Predicted effects of sequence changes in a nanobody against a peptidase M15A C-terminal domain-containing protein

The target is a peptidase M15A C-terminal domain-containing protein, and the binder is a nanobody; residues are numbered sequentially along each chain.

Target sequence: MQVTKHFKLSEFACKDGTQVPEKYQGNVAALCLALEHLRARLGSPVVIISGYRTKEYNRRVGGASKSKHLTASAADVRLSGKSPAEVSACLEELIAEGTIPQGGIGVYPSQNFTHYDVRLSKARWDG

Starting nanobody sequence: QVQLVETGGGLVQAGGSLRLSCAASGNSFSIYAFGWFRQAPGKQRELVAAIDRNGITAYADSVKGRFTISRDNTKGSVYLQMNSLKPEDTAVYYCAAFSYTTGTGGFAYWGRGTQVTVSS

Modelled complex:
Amino acid sequence: MQVTKHFKLSEFACKDGTQVPEKYQGNVAALCLALEHLRARLGSPVVIISGYRTKEYNRRVGGASKSKHLTASAADVRLSGKSPAEVSACLEELIAEGTIPQGGIGVYPSQNFTHYDVRLSKARWDG
Amino acid sequence: QVQLVETGGGLVQAGGSLRLSCAASGNSFSIYAFGWFRQAPGKQRELVAAIDRNGITAYADSVKGRFTISRDNTKGSVYLQMNSLKPEDTAVYYCAAFSYTTGTGGFAYWGRGTQVTVSS
């Protein structure tokens, strides 16, 4: 299913092969709407490194027990030609403008991705 | 809190058009993104269209080019214009809201739904 202009639901499937459950497809829609703004602002395609995670997969990859990936409310993303710090800075600007929801932002320079989630409360970390 | 009431459903022949309306009351309309979801008998509920605070839209592939979501921030209403209707569009249509400022994320507020039936 194409959720928004540039994002399909399948891009958010768990890496163990599990598709996003129906109950979380609305969360994916909220993510995709936000990620369209990120894509437009930075002018680069957004690659979804990780979206929805099953509990089993999340444990296997060392994810937090209350990870927002467990409800498909988070995405780890990479933009070609942009550092994780540049992606993070853009997300911060979009949040400050009210263009996208407040949430968690994690910067993972060594793994070359940025985490964003729509938890509605501010959370920031370095990976 | 926001309350959502859908209207505009009904019976229509294939190829016809309907316009669904969703009246939102309660908290400030501007703090929400909105979506239309549908559920056919025996099937899972699916996203049809969504619109954020800034007017960026999302559509399911099955409705792209035929359906248009819009919002009227002055009236506090969300609309779904449905053109070129097909029997496969038959479902209960739900309006839903995502708060940018309250709740735990996701589309947490739902209307009761309005039936759309497309006859061949």
């Amino acid at each position: 299913m194409q959720v928004t202009k540039h994002f399909k639901l399948s891009e958010f499937a768990c890496k163990d092969g599990t598709q996003v459950p129906e109950k979380y497809q609305g969360n994916v829609a909220a993510l995709c709407l936000a990620l369209e703004h990120l894509r437009a602002r930075l002018g680069s395609p957004v690659v979804i490194i990780s979206g929805y995670r099953t509990k089993e997969y999340n444990r296997r990859v060392g994810g937090a027990s209350k990870s927002k990936h467990l409800t498909a409310s988070a995405a780890d993303v990479r933009l070609s030609g942009k550092s994780p710090a540049e992606v993070s800075a853009c997300l911060e600007e979009l949040i400050a403008e009210g263009t996208i929801p407040q949430g968690g932002i994690g910067v993972y320079p060594s793994q070359n991705f940025t985490h964003y989630d729509v938890r509605l409360s501010k959370a920031r970390w370095d990976g | 809190q926001v309350q959502l009431v859908e209207t505009g459903g009904g019976l229509v022949q294939a190829g016809g058009s309907l316009r669904l309306s969703c009246a939102a009351s309660g908290n400030s309309f501007s703090i929400y993104a909105f979506g239309w979801f549908r559920q056919a008998p025996g099937k899972q509920r699916e996203l049809v269209a969504a619109i954020d605070r800034n007017g960026i839209t999302a559509y399911a592939d099955s409705v792209k080019g035929r359906f248009t979501i819009s919002r009227d921030n002055t009236k506090g209403s969300v609309y779904l214009q449905m053109n070129s209707l097909k029997p496969e569009d038959t479902a209960v249509y739900y309006c839903a809201a995502f708060s940018y400022t309250t709740g735990t994320g996701g589309f947490a507020y739902w209307g009761r739904g309005t039936q759309v039936t497309v006859s061949s």

All structures and binding outcomes described here are computed, not measured.

Carrying A50I, the binder is predicted to bind far worse than the incumbent, which at this point is the starting design. Ala50 sits in CDR2, where its small side chain only grazes Leu33 of the target. With Ile50 the model no longer settles on a trustworthy placement, so no new contacts can be read. The likely problem is size: isoleucine is much bulkier than alanine, and this spot may have little room to spare. The change is dropped and Ala50 stays.

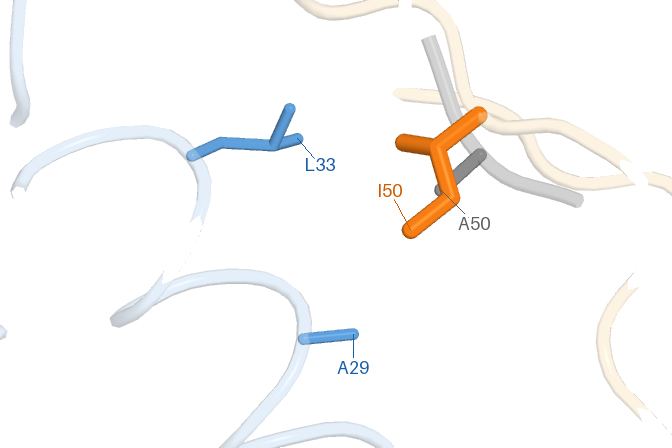
Close-up of A50I, with the old side chain in gray, the new one in orange and target residues Ala29 and Leu33 in blue. Only one of the repeated predictions is pictured each time, with dashes for its possible hydrogen bonds; the description keeps to bonds found in a majority of the models.

The N54R/T102G mutant is predicted to bind far more strongly than the incumbent. In CDR2, Asn54 lies against His37 and Thr99 of the target. Arg54 keeps both contacts and adds hydrogen bonds to Thr99 and to the backbone of Glu97. In CDR3, position 102 lightly touches Leu120 before and after the change. A plausible reading is that the longer, charged arginine reaches partners that asparagine cannot, but the two changes arrive together and their shares cannot be separated. Both are carried forward in the new incumbent.

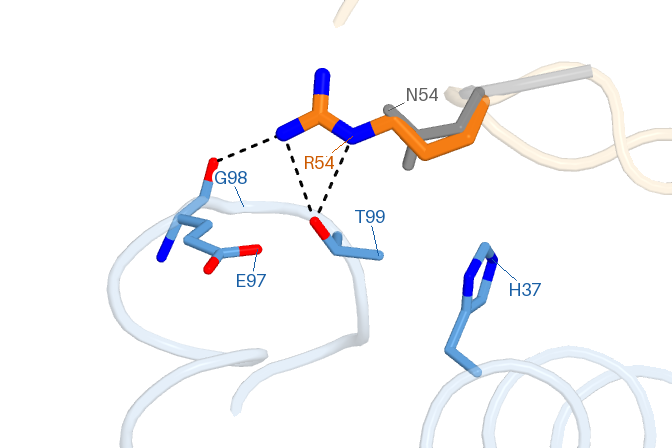
Close-up of N54R, with target residues His37, Glu97, Gly98 and Thr99.

When D52T/S99N/G103S is applied, contact with the target should weaken greatly, according to the prediction. In the incumbent, Asp52 of CDR2 rests against Leu33 of the target and hydrogen-bonds to His37. Ser99 of CDR3 makes only slight contact with Leu120, and Gly103, also in CDR3, has no lasting contact. The mutant has no reliable modelled pose, so the fate of these contacts is unknown. Losing the negative charge of Asp52 may contribute, though the other two changes could matter as well. The incumbent is retained.

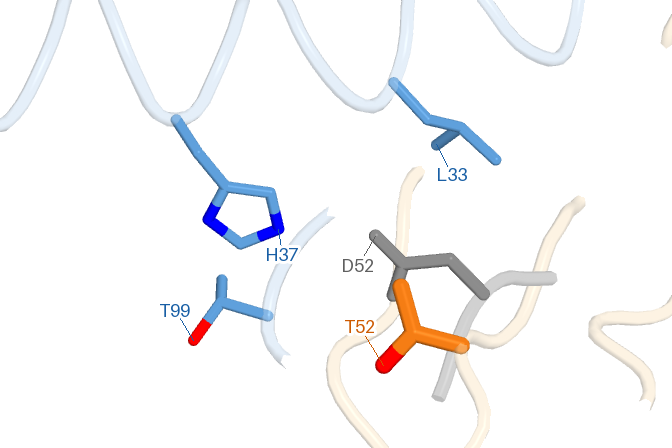
Close-up of D52T, with target residues Leu33, His37 and Thr99.

With F98W in place, the binder's predicted affinity is sharply lower than the incumbent's. Phe98, in CDR3, lies among Ala30, Pro101, Val118 and Leu120 of the target, a largely nonpolar set of neighbors. Tryptophan is also aromatic, yet the model finds no dependable arrangement for the mutant. Since the aromatic character is kept, the larger size of tryptophan is the likelier obstacle. Phe98 remains in the incumbent.

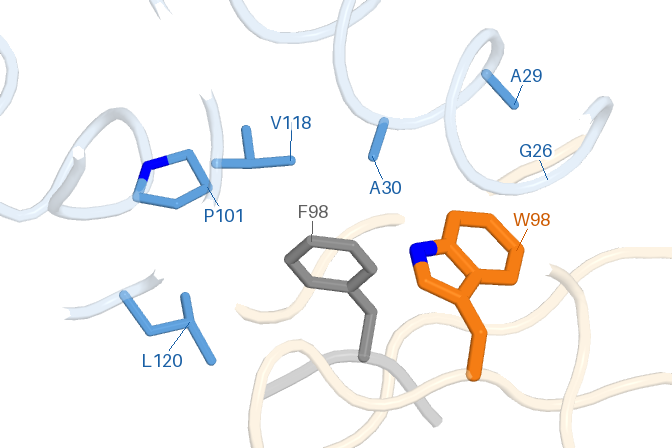
Close-up of F98W, with target residues Gly26, Ala29, Ala30, Pro101, Val118 and Leu120.

When R53F/T101L is introduced into the incumbent, predicted binding to the target is greatly weakened. Arg53, in CDR2, lies along Gly98 of the target and hydrogen-bonds to its backbone. Phe53 still touches Gly98 and also reaches Thr99, but it cannot replace that hydrogen bond. Thr101, in CDR3, has a faint contact with Leu120 that Leu101 loses. Elsewhere, the binder's Tyr32 gains contacts with Leu33, Ala34 and Pro101, while Arg54 loses its bond to the Glu97 backbone and Tyr100 moves off Ile100. The lost polar contact at position 53 may be part of the cause, but the paired change prevents a firm assignment. Neither change is kept.

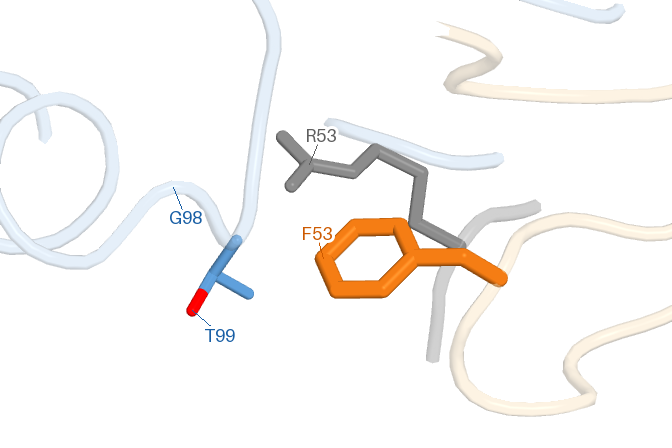
Close-up of R53F, with target residues Gly98 and Thr99.

Carrying R54Q/G105H, the binder is predicted to bind worse than the incumbent. Gln54 still lies against His37 and Thr99 of the target, but both hydrogen bonds made by Arg54, to Thr99 and to the Glu97 backbone, are gone. In CDR3, Gly105 only skims Val118 and Leu120, whereas His105 rests on Arg119 and hydrogen-bonds to its backbone. Arg53 also loses its contact with the surface of Gly98. The new contact at position 105 evidently does not make up the difference in the prediction; the shorter, uncharged glutamine is a reasonable suspect. The incumbent keeps Arg54 and Gly105.

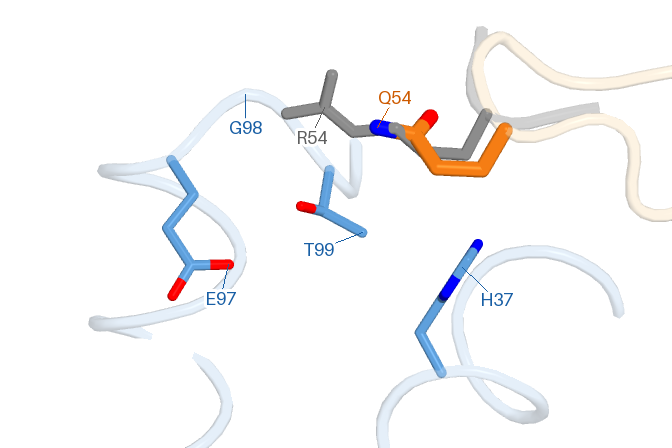
Close-up of R54Q, with target residues His37, Glu97, Gly98 and Thr99.

The R54Y/Y100F/G105R mutant is expected to bind much more weakly than the incumbent. Arg54 brings the contacts with His37, Thr99 and Glu97 already described. Tyr100, in CDR3, lies against Ile100 and Pro101 of the target, and Gly105 makes only marginal contact with Val118 and Leu120. No modelled pose of the mutant is firm enough to show what replaces them. Tyrosine lacks arginine's positive charge, which may hurt at position 54, but three simultaneous changes leave the cause open. All three are set aside.

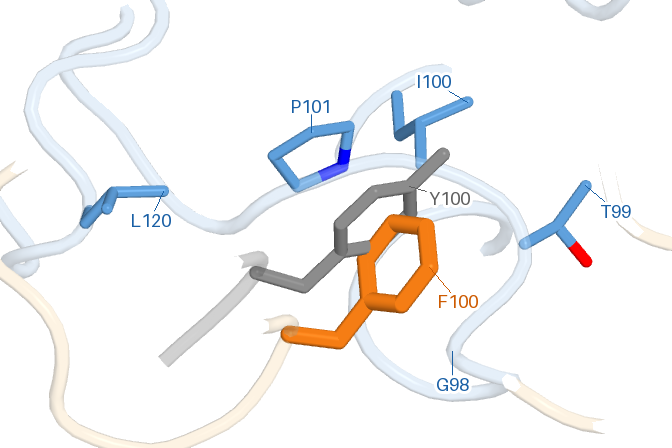
Close-up of Y100F, with target residues Gly98, Thr99, Ile100, Pro101 and Leu120.

When F98Y is applied, contact with the target should persist at about the same predicted strength. Tyr98 keeps the neighbors Ala30, Pro101 and Val118 but loses the contact with Leu120 that Phe98 makes. Tyrosine is a phenylalanine with one added hydroxyl group, so the aromatic ring is preserved with little extra bulk, which probably explains why the site tolerates it. With no predicted gain, the incumbent keeps Phe98.

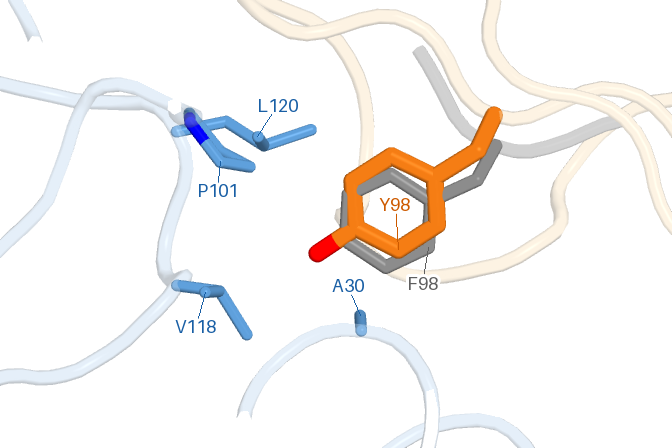
Close-up of F98Y, with target residues Ala30, Pro101, Val118 and Leu120.

With F107Y in place, the binder's predicted affinity is about the same as the incumbent's. Phe107, near the end of CDR3, rests on Gly26 of the target, and Tyr107 has no stable contact there. Two framework contacts also disappear: Phe37 with Gly26, and the hydrogen bond from Asp61 to the backbone of Gln2. That these losses leave the prediction level suggests that this edge of the interface contributes modestly. The incumbent is unchanged.

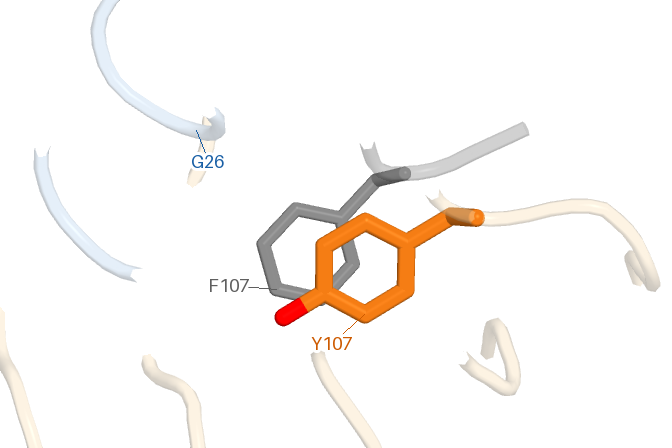
Close-up of F107Y, with target residue Gly26.

When D52H/R53T/T57Y is introduced into the incumbent, predicted binding to the target is greatly weakened. All three positions are in CDR2. Asp52 contacts Leu33 and His37 of the target, Arg53 holds the backbone of Gly98, and Thr57 lightly meets Thr4 and Leu33. The mutant yields no pose worth interpreting. Removing the aspartate's negative charge beside His37 may be harmful, but the changes at positions 53 and 57 could be equally responsible. The incumbent goes forward without them.

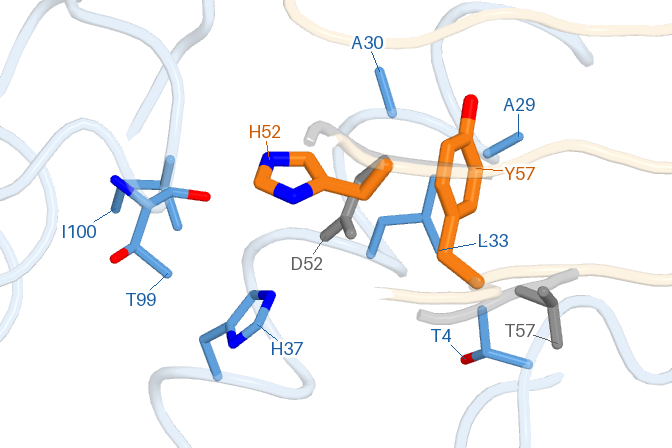
Close-up of D52H and T57Y, with the mutant laid onto the earlier design's pose and target residues Thr4, Ala29, Ala30, Leu33, His37, Thr99 and Ile100.

Carrying Y59Q/G102S/G103M, the binder is predicted to bind worse than the incumbent. Tyr59, at the end of CDR2, pairs backbone to backbone with Val3 of the target, and Gln59 keeps that pairing. In CDR3, Ser102 touches Leu120 as lightly as Gly102 does, while Met103 gains a contact with Ser121 where Gly103 has none. The listed contacts are therefore kept or increased, and they do not explain the predicted decline. None of the three changes is adopted.

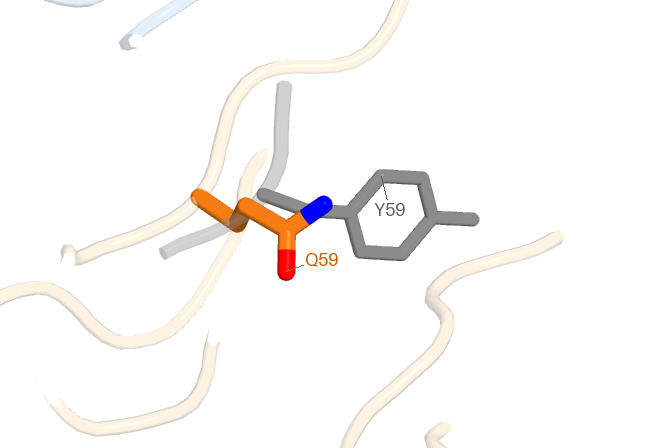
Close-up of Y59Q, with no target residue close enough to be drawn.

The T57L mutant is predicted to bind less strongly than the incumbent. Thr57, in CDR2, has slight contact with Thr4 and Leu33 of the target; Leu57 keeps both and adds an equally slight one with Val3. This change swaps a small polar side chain for a larger greasy one, yet the extra contact brings no predicted benefit. The contacts alone do not show why the predicted affinity falls. Thr57 stays.

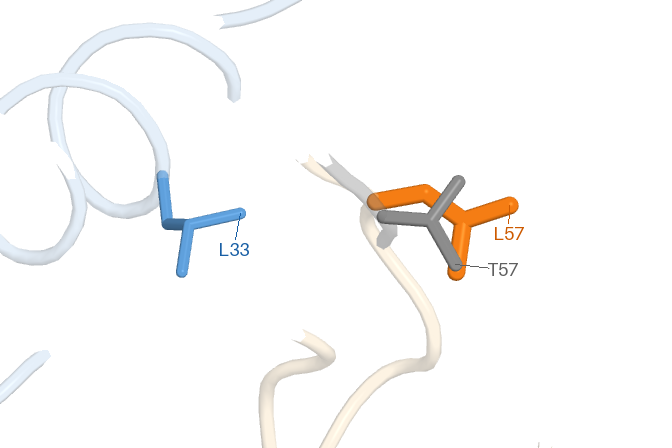
Close-up of T57L, with target residue Leu33.

When D52L/R54H is applied, contact with the target should weaken greatly, according to the prediction. The change removes Asp52, which hydrogen-bonds to His37 of the target, and Arg54, which bonds to Thr99 and the Glu97 backbone. No trustworthy pose emerges for the mutant. Leucine can offer neither charge nor a side-chain hydrogen bond at position 52, a likely handicap, although the histidine at position 54 may also contribute. The incumbent retains both original residues.

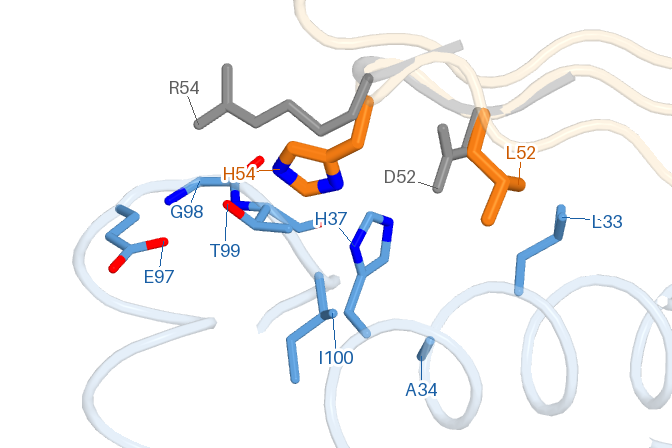
Close-up of R54H and D52L, with the mutant laid onto the earlier design's pose and target residues Leu33, Ala34, His37, Glu97, Gly98, Thr99 and Ile100.

With S28T in place, the binder's predicted affinity is sharply higher than the incumbent's. Position 28 is in CDR1 and has no stable contact with the target as either serine or threonine. Elsewhere, Tyr32 gains a contact with Pro101, while Arg54 loses its bond to the Glu97 backbone and Tyr100 loses Ile100. This mixed exchange does not account for so large a predicted gain. An indirect effect on the binder's own loops is possible but is not shown. S28T joins the incumbent.

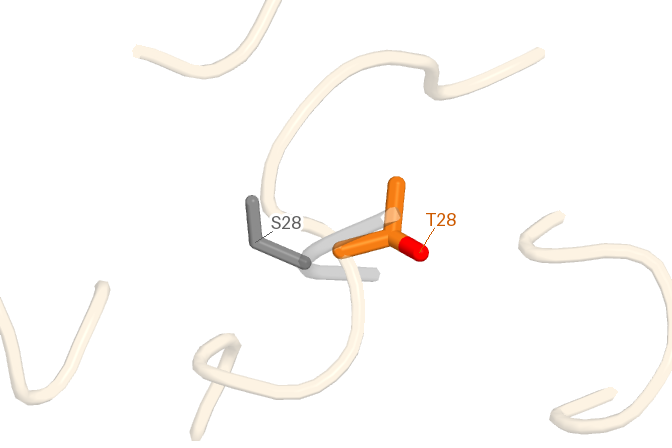
Close-up of S28T, with no target residue close enough to be drawn.

When I31T/I56L/G106P is introduced into the incumbent, predicted binding to the target is improved. Position 31, in CDR1, has no lasting target contact before or after. In CDR2, Leu56 keeps the contacts of Ile56 with Leu33, Glu36 and His37. In CDR3, Gly106 only brushes Asn27, whereas Pro106 rests against Asn27, Ala30 and Val118. Leu47 now meets Gln25, Ala58 meets Leu33, and Arg54 regains its bond to the Glu97 backbone; Tyr32 leaves Pro101 and Phe98 leaves Val118. The added nonpolar surface of proline may help, but the changes are not tested separately. All three enter the new incumbent.

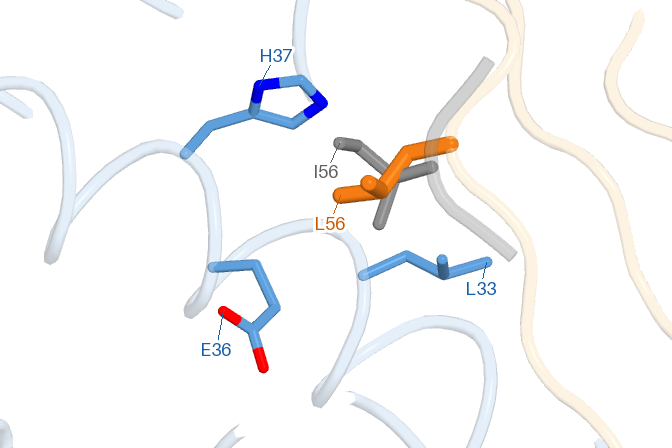
Close-up of I56L, with target residues Leu33, Glu36 and His37.

Carrying D52N, the binder is predicted to bind far worse than the incumbent. Asp52 still contacts Leu33 and hydrogen-bonds to His37 of the target. Asparagine is nearly the same size and remains polar, but it has no negative charge, and the model gives no reliable pose for it. As this is the only change, the charge itself appears to be important here. Asp52 is kept.

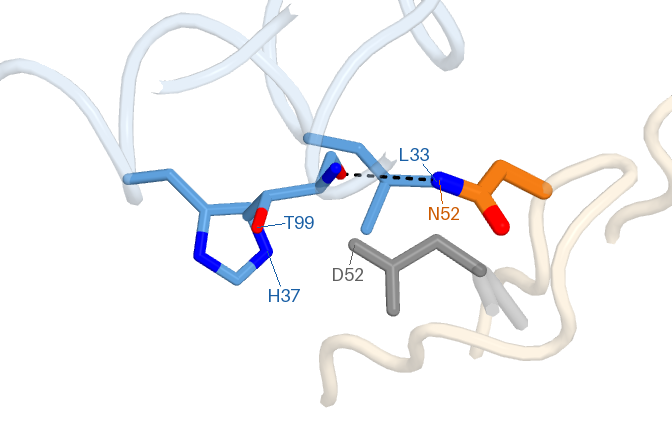
Close-up of D52N, with target residues Leu33, His37 and Thr99.

The A58N/T101G/P106T mutant is expected to bind far more weakly than the incumbent. Ala58, in CDR2, lies against Val3 and Leu33 of the target; Thr101 lightly touches Gln102 and Leu120; Pro106 rests on Asn27, Ala30 and Val118. The mutant has no firm modelled placement. A larger, polar asparagine may suit the nonpolar neighbors of position 58 poorly, but the changes in CDR3 could also be at fault. The incumbent stands.

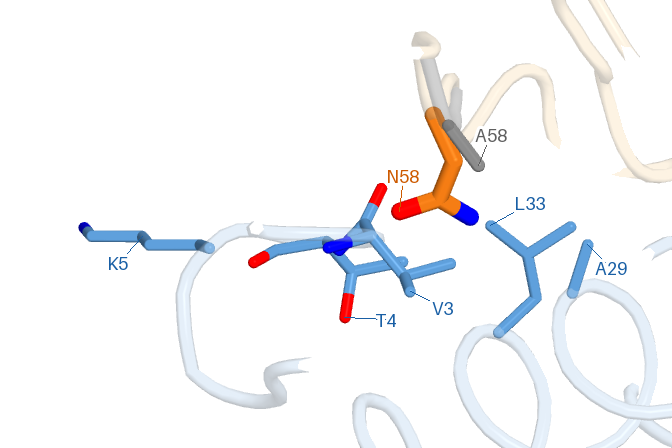
Close-up of A58N, with the mutant laid onto the earlier design's pose and target residues Val3, Thr4, Lys5, Ala29 and Leu33.

The best design overall is the one carrying S28T, I31T, N54R, I56L, T102G and G106P, and it is predicted to bind far more strongly than the starting nanobody.

Best nanobody sequence: QVQLVETGGGLVQAGGSLRLSCAASGNTFSTYAFGWFRQAPGKQRELVAAIDRRGLTAYADSVKGRFTISRDNTKGSVYLQMNSLKPEDTAVYYCAAFSYTGGTGPFAYWGRGTQVTVSS

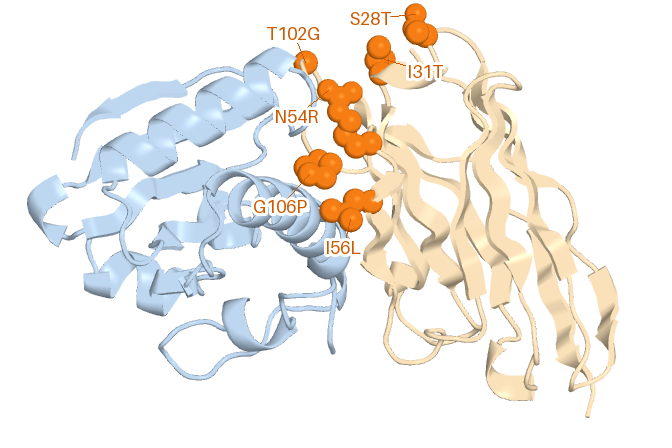
The whole final complex, with the target in pale blue, the binder in pale orange and the side chains that differ from the start as orange spheres.

The predictions favor a binder whose CDR2 is polar and charged where it meets His37 and the Glu97 to Thr99 stretch of the target. Position 52 calls for aspartate: threonine, histidine, leucine and asparagine all fare far worse, and asparagine does so as a lone change. Position 54 favors a long, positively charged arginine, although every test there includes another change, and its bond to the Glu97 backbone is absent in one improved mutant. Arginine at position 53 is also worth keeping, with the same caution about combined changes.

Around Leu33, small or nonpolar side chains are favored. Position 50 should stay small, and alanine is the safer choice at position 58. Leucine is acceptable at position 56 within an improved combination. Threonine is preferred to leucine at position 57.

In CDR3, position 98 wants an aromatic ring of moderate size, either phenylalanine or tyrosine, and not tryptophan. Proline at position 106 adds nonpolar contact and belongs to an improved combination, but its own effect is unproven. Position 107 accepts phenylalanine or tyrosine. Threonine at position 28 is favored despite having no target contact, a reminder that contacts alone do not account for every predicted gain. The main things to avoid are removing the charge at position 52, adding bulk at positions 50 or 98, and assuming that an extra contact will by itself improve predicted binding.